User: What surface does this minibinder cover on its target, the transcription elongation factor GreAB from Verrucomicrobiota?

Target sequence: MDKTPLRRAIIGQLQADLDVQTRAALMAREEATHDESRATSKYETHGQEAAYLAGSQAKLAVEIQESIALWNSLPLPDFAPDGVIDIGALVALESRPGRTVWYLLAPRSGGITVGLDGREITLITPQSPLGRQLHGRRIGAVVTLPGRTGAQPHRVTMIE

Starting binder: MSKIEELVSKVKFIRQEVKDSKDDGIANFYYSKKLARLKKQLRRQLRKEYGSKAEELFHKLLQ

Backbone model:
């Protein structure tokens, strides 16, 4: 399949979250440096907490910026139905008829979920528990996801 | 499997991903967002089906 719309959806989600995190970091920095003039000792502690939040959010924003750069250049090859799951593979897992979940094996940005053509696609990395099970497998492989009653089997039904 | 059981399964799965991503800030961020959304969906479904007992059941199901 042409994965240009998928790449666009992922970058769009990252950009939206970057904007949110950048705004949150600026607001927390303003609160941390705002001041002193309003503070009792309790409010000075509050300002220190806001400074910690600003630093954490800024670090995350930088990581999102780096991920956007990665996604702009990352090859997303097509996979043959008899191919091996590797970076860039869009994979369908089926637990029962009519119950399909979609994953994209990605080098970074695990956990992002995007919608495309009526499908909800979740990114996973090869280092994640599910990613380790999928990497190197083919159609027909059975992998497990944690479930309410223990491991729940899912079968690889499509690779794109 | 009921809608409640499905949501509980998803919450438990994503809760584990949050734990497993503590050293990857982006993954931890996105899994934490997904976990919060799924918990909200579970609470909503529990309120729909069980009314005032929903919060007690939420905590019991996710133990």
């Amino acid at each position: 399949m042409d994965k240009t719309p998928l790449r666009r959806a992922i970058i769009g989600q990252l950009q939206a979250d970057l904007d949110v995190q950048t705004r949150a970091a600026l607001m927390a920095r303003e609160e941390a440096t705002h001041d002193e003039s309003r503070a009792t000792s309790k409010y000075e502690t509050h300002g220190q907490e806001a400074a910690y939040l600003a630093g954490s959010q800024a670090k995350l924003a930088v990581e999102i910026q780096e991920s956007i750069a990665l996604w702009n250049s990352l090859p997303l090859p097509d996979f043959a139905p008899d191919g091996v799951i590797d970076i860039g593979a869009l994979v369908a897992l089926e637990s029962r008829p009519g119950r399909t979940v979609w994953y994209l094996l990605a080098p970074r940005s695990g956990g992002i979920t995007v919608g495309l053509d009526g499908r909800e696609i979740t990114l996973i990395t090869p280092q994640s528990p599910l990613g380790r099970q999928l990497h190197g497998r083919r159609i027909g492989a059975v992998v497990t996801l944690p479930g309410r009653t223990g491991a729940q089997p899912h079968r690889v039904t499509m690779i794109e | 499997m009921s809608k409640i059981e499905e949501l509980v399964s998803k919450v438990k799965f994503i809760r584990q991903e949050v734990k497993d991503s503590k050293d990857d800030g982006i993954a931890n961020f996105y899994y934490s967002k997904k976990l919060a959304r799924l918990k909200k969906q579970l609470r909503r479904q529990l309120r729909k089906e069980y009314g005032s007992k929903a919060e007690e059941l939420f905590h019991k199901l996710l133990q």

Reply: The binder's second helix lies across target helix residues, including Asp17, Leu60 and Ile64, and the stretch from Ser109 to Ile112. Its first helix meets target Leu145, Pro146 and Arg148. All structures and binding effects here are computed, not measured.

User: Gain, loss or no change from the binder edits Glu5Ile and Tyr30His?

Reply: A predicted gain. Ile5 trades a salt bridge with target Arg148 for packing against target Thr149. The smaller His30 gives up target Leu14 but keeps the hydrogen bond to Asp17 and contact with Gly111 and Ile112. Neither edit can be credited alone, and this mutant becomes the parent sequence.

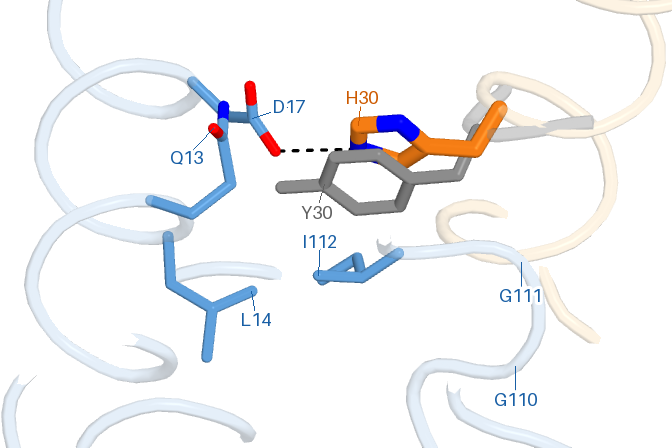
Tyr30His near target Leu14, Asp17, Gly111 and Ile112, with the old side chain gray, the new one orange and target residues blue. Dashes in these pictures mark polar contacts in a single prediction; the text goes by what most predictions agree on, which may be fewer bonds.

User: True or false: the Ile5Val, Ala27Val mutant is predicted to bind less tightly than the parent sequence.

Reply: True, and it has no reliable modelled placement. Ile5 rests on target Thr149 and Ala27 on target Gly110. Valine may shorten the first contact or crowd the second.

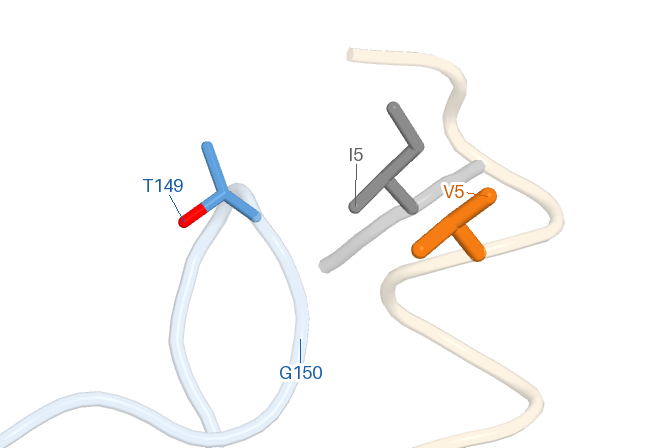
Ile5Val beside target Thr149 and Gly150.

User: Rate Ala27Ser with Phe29Tyr: helps, hurts or neutral?

Reply: The pair helps in the prediction, and both edits stay. Each adds a hydroxyl. Ser27 still fits against target Gly110 and now hydrogen-bonds to its backbone, while Tyr29 keeps the ring against target Leu60. The new bond is a plausible contributor, though neither edit is tried alone.

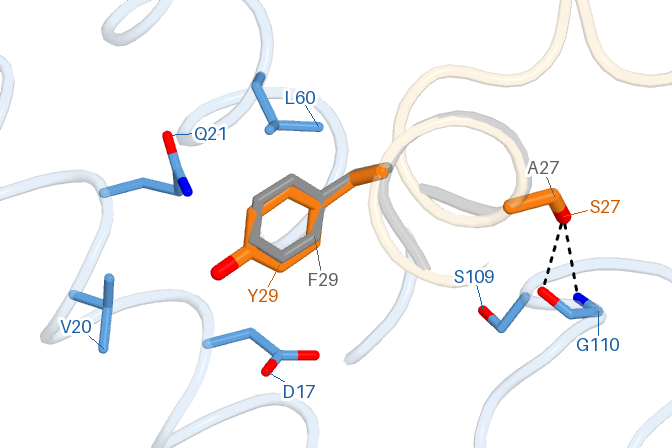
Phe29Tyr and Ala27Ser with target Gln21, Leu60, Ser109 and Gly110.

User: Up, down or flat: binding after Lys10Met and Asp24Ile?

Reply: Predicted to go far down, with no dependable pose. In the parent sequence, Lys10 lies against target Pro146, and Asp24 sits in the loop between the helices, near the like charge of target Glu63. Removing that repulsion might seem useful, but the pair evidently costs more than any relief it brings.

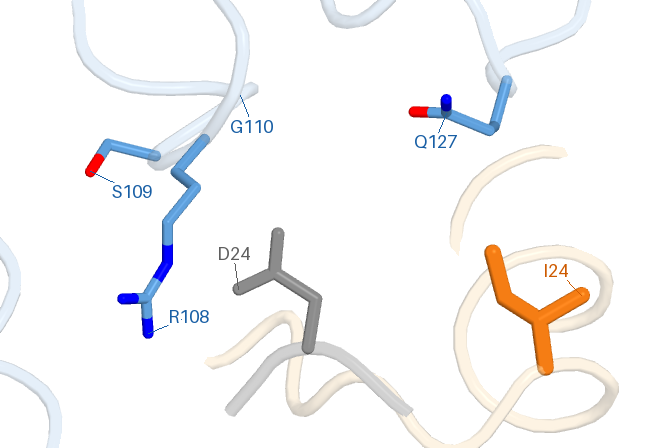
Asp24Ile overlaid on the parent's pose, with target Arg108, Ser109 and Gly110.

User: Does the Ile26Met mutant gain or lose affinity?

Reply: It loses predicted affinity. Ile26, at the start of the second helix, touches target Leu14, Ile64 and Ser109. Methionine keeps these and adds Glu63 and Ser67, so more contact is not necessarily better. A long, flexible chain may fit this spot less well.

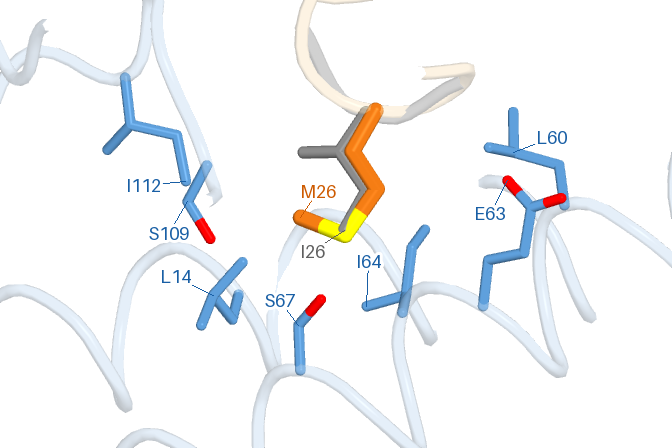
Ile26Met among target Leu14, Glu63, Ile64, Ser67 and Ser109.

User: Does Ile26Val undermine what the parent sequence already does well?

Reply: No, it is predicted to build on it, and is kept. Val26 leaves target Leu14 and sits against Glu63, Ile64 and Ser109. Binder Asp24 gains a salt bridge to target Arg108, and both Asp24 and binder Ser27 gain hydrogen bonds to the target's Ser109 backbone. The shorter side chain probably lets this end of the binder settle closer.

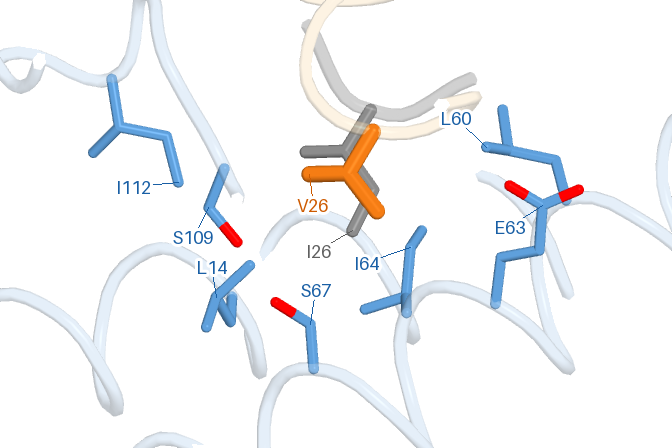
Ile26Val among target Leu14, Glu63, Ile64 and Ser109.

User: Gain, loss or no change from Lys34Tyr?

Reply: A large predicted loss, leaving no trustworthy pose. Lys34 only grazes target Gly111, Thr113 and Thr122, which hardly explains so big an effect. A rigid ring may not fit where a flexible lysine does.

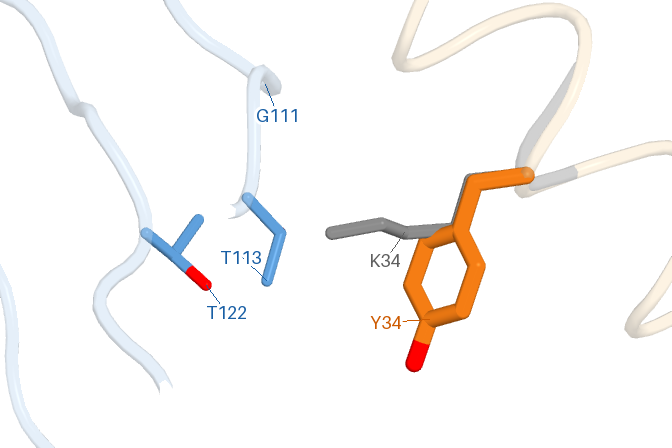
Lys34Tyr overlaid on the parent's pose, with target Gly111, Thr113 and Thr122.

User: True or false: Lys33Gln with Tyr50Met weakens predicted binding.

Reply: False; modelled binding is roughly equal, and the parent sequence stands. Gln33 drops the lysine's faint contact with target Asp17, and position 50 has no lasting target contact either way. Binder Tyr29 stops packing against target Gln21, at little apparent cost.

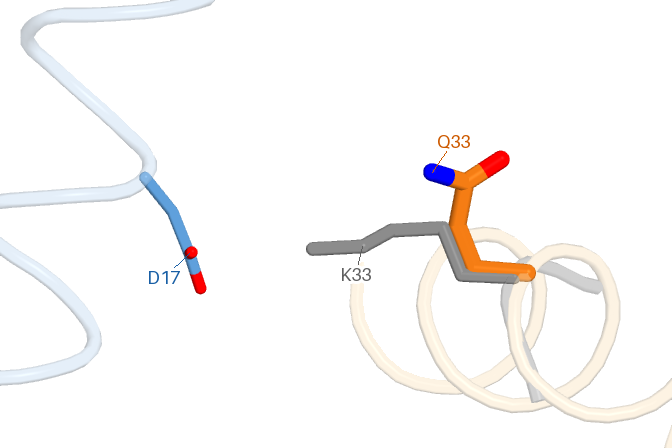
Lys33Gln beside target Asp17.

User: How do Ser2Ala and Ile14Ser rate: helpful, harmful or neutral?

Reply: Helpful, by prediction, so both carry forward. Binder position 2 just brushes target Arg148 before and after, and position 14 stays off the target. Binder Phe13 picks up target Pro129, while binder Ser9 loses target Pro146 and Ala151. The first helix may adjust a little, but the contacts offer no clear explanation.

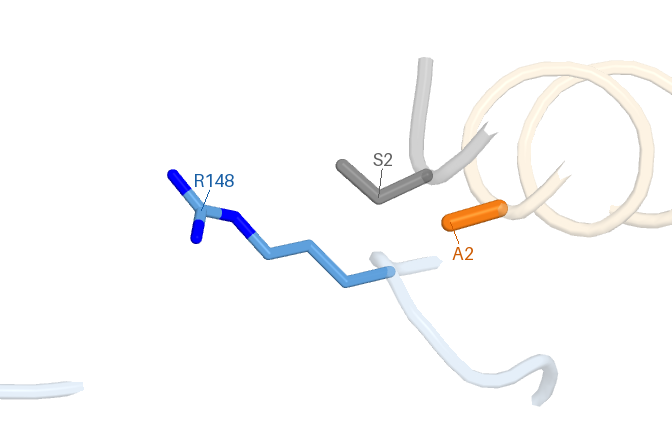
Ser2Ala beside target Arg148.

User: Is binding up, down or flat after Ser27His and Tyr29Leu?

Reply: Sharply down in the prediction, with no convincing pose. In the parent sequence, Ser27 hydrogen-bonds to the backbone of target Ser109 and Gly110, where histidine is probably too bulky. Tyr29 rests on target Leu60 and hydrogen-bonds to Gln21, a bond leucine cannot make. Either edit could be responsible.

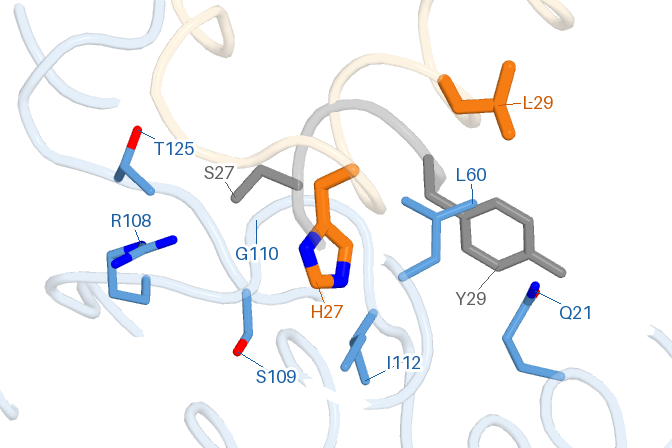
Ser27His and Tyr29Leu with target Gln21, Leu60, Ser109 and Gly110.

User: Explain whether the Asp23Trp, Lys39Glu mutant gains or loses affinity.

Reply: It gains predicted affinity and becomes the parent sequence. Asp23 makes no stable target contact, whereas Trp23 reaches from the loop onto target Arg108, Thr125 and Gln127. A broad aromatic ring suits the flat face of an arginine. Position 39 stays off the target, so tryptophan is the likelier cause, though it is not isolated.

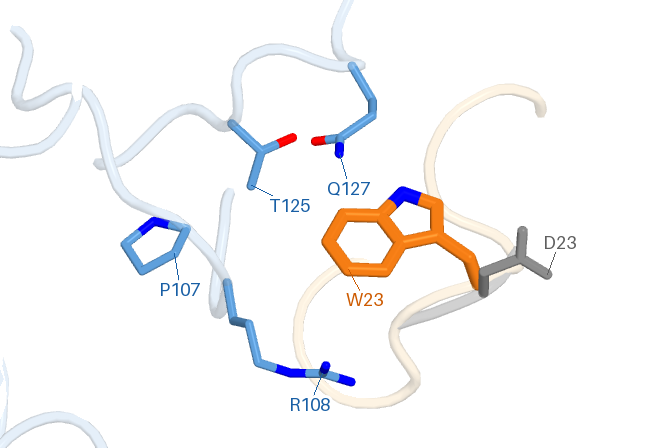
Asp23Trp with target Pro107, Arg108, Thr125 and Gln127.

User: Do Glu6Phe and Tyr29Gln undermine the parent sequence?

Reply: Yes, severely in the prediction, and no pose is reliable. The edits remove the glutamate lying against target Arg148 and the tyrosine ring that meets target Gln21 and Leu60. This mutant cannot separate the two effects.

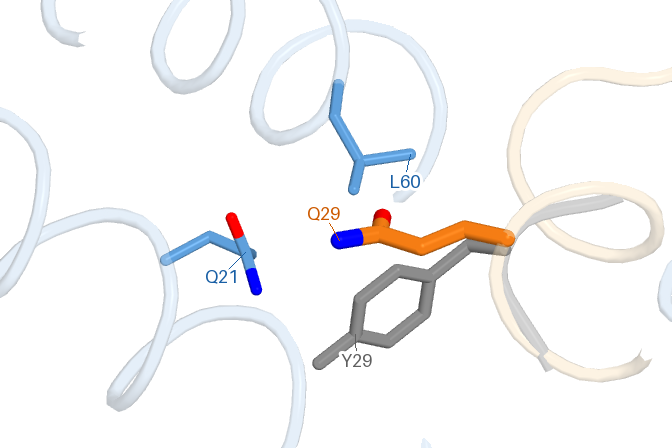
Tyr29Gln overlaid on the parent's pose, with target Gln21 and Leu60.

User: Gain, loss or no change from Tyr29Gln alone?

Reply: A large predicted loss. Gln29 holds on to neither target Gln21 nor Leu60. The binder shifts, its Asp24 losing the salt bridge to target Arg108 and its Val26 leaving target Glu63. Glutamine can hydrogen-bond, so the ring's shape and reach probably matter. This edit could account for the previous loss without any help from Glu6Phe.

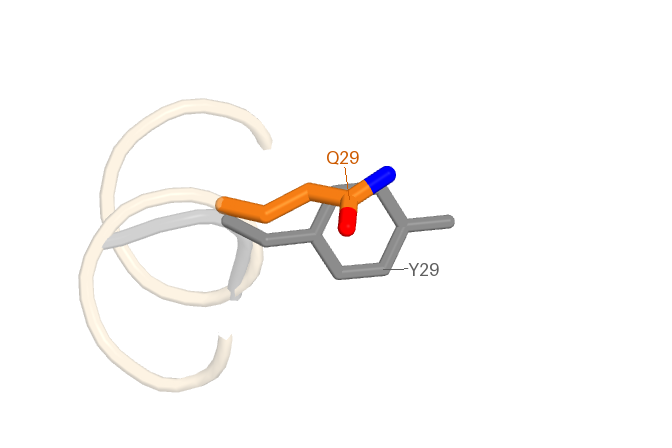
Tyr29Gln with the old binder overlaid on the new pose, and no target residue close enough to draw.

User: True or false: the Val26Asn, Tyr31Asp mutant is expected to bind less tightly.

Reply: True, its predicted binding is much weaker. Polar Asn26 only skims the target around Ile64, where valine fits firmly. Tyr31 covers target Gly110 and Gly111 and hydrogen-bonds to the Gly111 backbone, but Asp31 scarcely reaches Gly111. Both edits plausibly cost nonpolar contact.

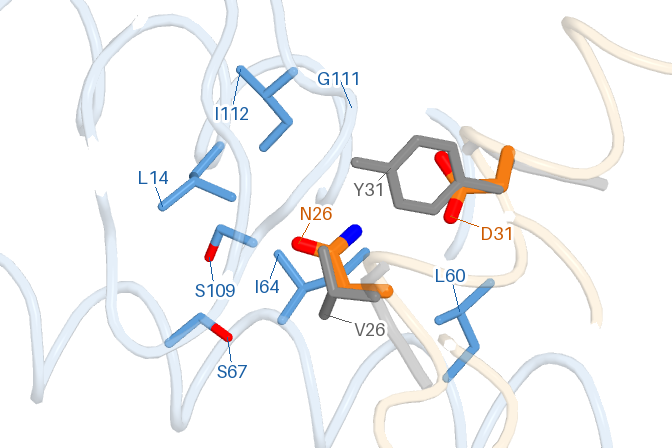
Val26Asn and Tyr31Asp with target Ile64, Ser109, Gly111 and Ile112.

User: Rate Val26Met with Tyr31Phe: helps, hurts or neutral?

Reply: The pair hurts predicted binding. Met26 keeps target Ile64 but swaps Glu63 and Ser109 for Leu14 and Ile112. Phe31 still covers both target glycines, without the hydrogen bond, and binder Ser27 loses its bond to target Ser109. Methionine is already unfavorable here on its own, so the cost of the missing hydroxyl is uncertain.

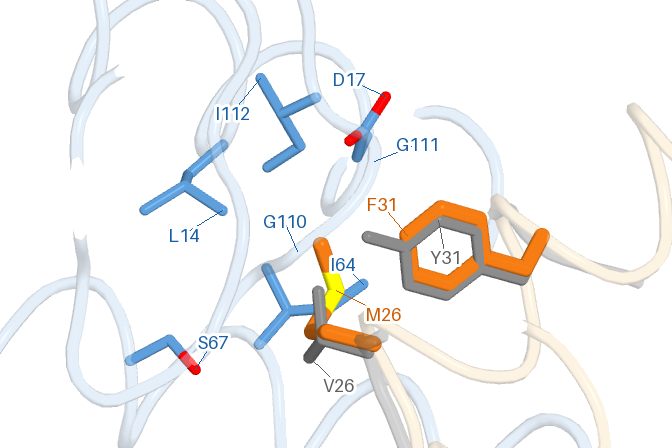
Val26Met and Tyr31Phe with target Leu14, Ile64, Gly110, Gly111 and Ile112.

User: Up, down or flat after Glu6Pro and Asp24Glu?

Reply: Predicted binding is far down, with no settled pose. Proline replaces the glutamate against target Arg148 and may distort the first helix. Glu24 keeps the charge, but its extra length may spoil aspartate's fit to target Arg108 and the Ser109 backbone.

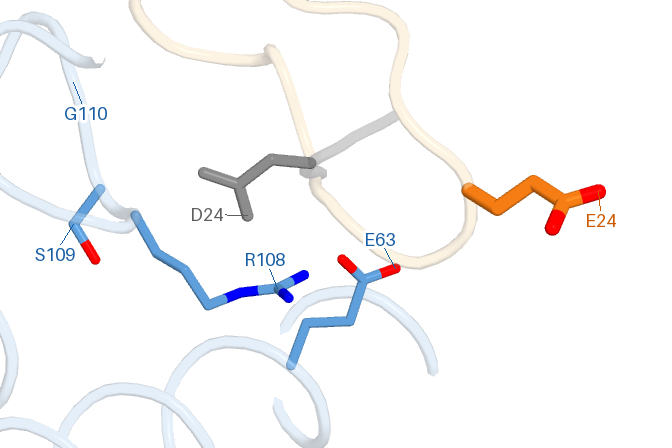
Asp24Glu overlaid on the parent's pose, with target Glu63, Arg108 and Ser109.

User: Does the Glu6Leu, Asp24Arg mutant gain or lose affinity?

Reply: It loses a great deal of predicted affinity and lacks a credible pose. Leucine suits a helix but removes the acid beside target Arg148. Arg24 could complement target Glu63, yet would put a positive charge by target Arg108, breaking the salt bridge. Every mutant replacing Glu6 or Asp24 fares badly, though always with a second edit.

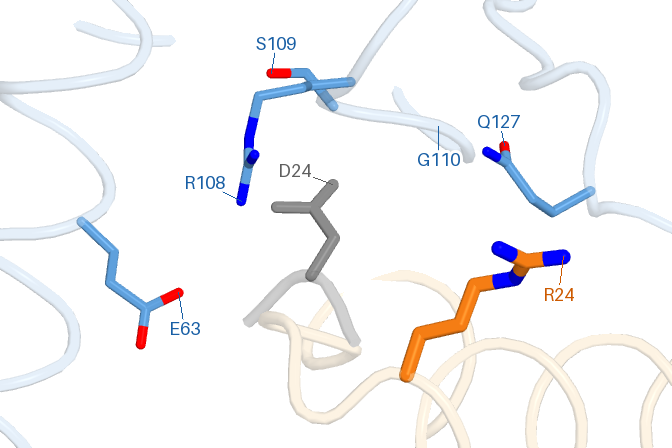
Asp24Arg overlaid on the parent's pose, with target Glu63, Arg108 and Ser109.

User: Which design comes out best overall?

Reply: The one carrying Ser2Ala, Glu5Ile, Ile14Ser, Asp23Trp, Ile26Val, Ala27Ser, Phe29Tyr, Tyr30His and Lys39Glu. It is predicted to bind far better than the start, with a confidently modelled interface.

Its sequence: MAKIIELVSKVKFSRQEVKDSKWDGVSNYHYSKKLARLEKQLRRQLRKEYGSKAEELFHKLLQ

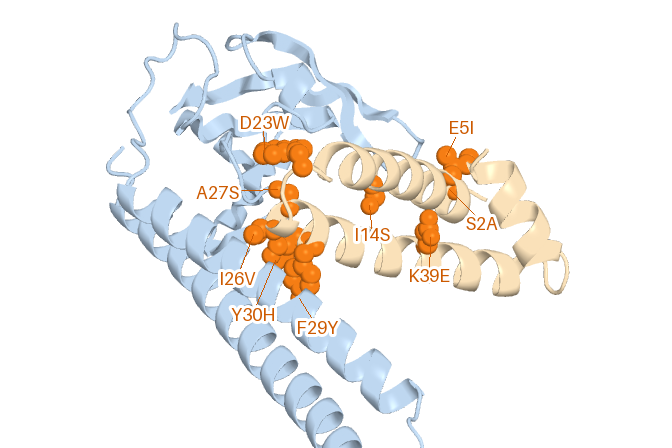
The whole final complex, with the target pale blue, the binder pale orange and side chains that differ from the start as orange spheres.

User: So what does this target want from a binder?

Reply: The predictions favor a close fit from the binder's loop and the start of its second helix. The clearest preferences, from single edits, are compact, nonpolar Val26 against target Ile64 and aromatic Tyr29 against target Gln21 and Leu60.

Paired edits and modelled contacts also favor Trp23 and Asp24 around target Arg108, small Ser27 bonding to the target backbone at Ser109 and Gly110, His30 at target Asp17, and Tyr31 over the target glycines. On the first helix, the best model places Ile5 on target Thr149, Glu6 on target Arg148, Phe13 among target Pro129, Leu145 and Pro146, and Asp20 in a salt bridge with target Arg132.

The predictions argue against methionine at binder position 26, glutamine at 29 and tyrosine at 34. Less certainly, they discourage bulk at 27 and replacing Glu6 or Asp24.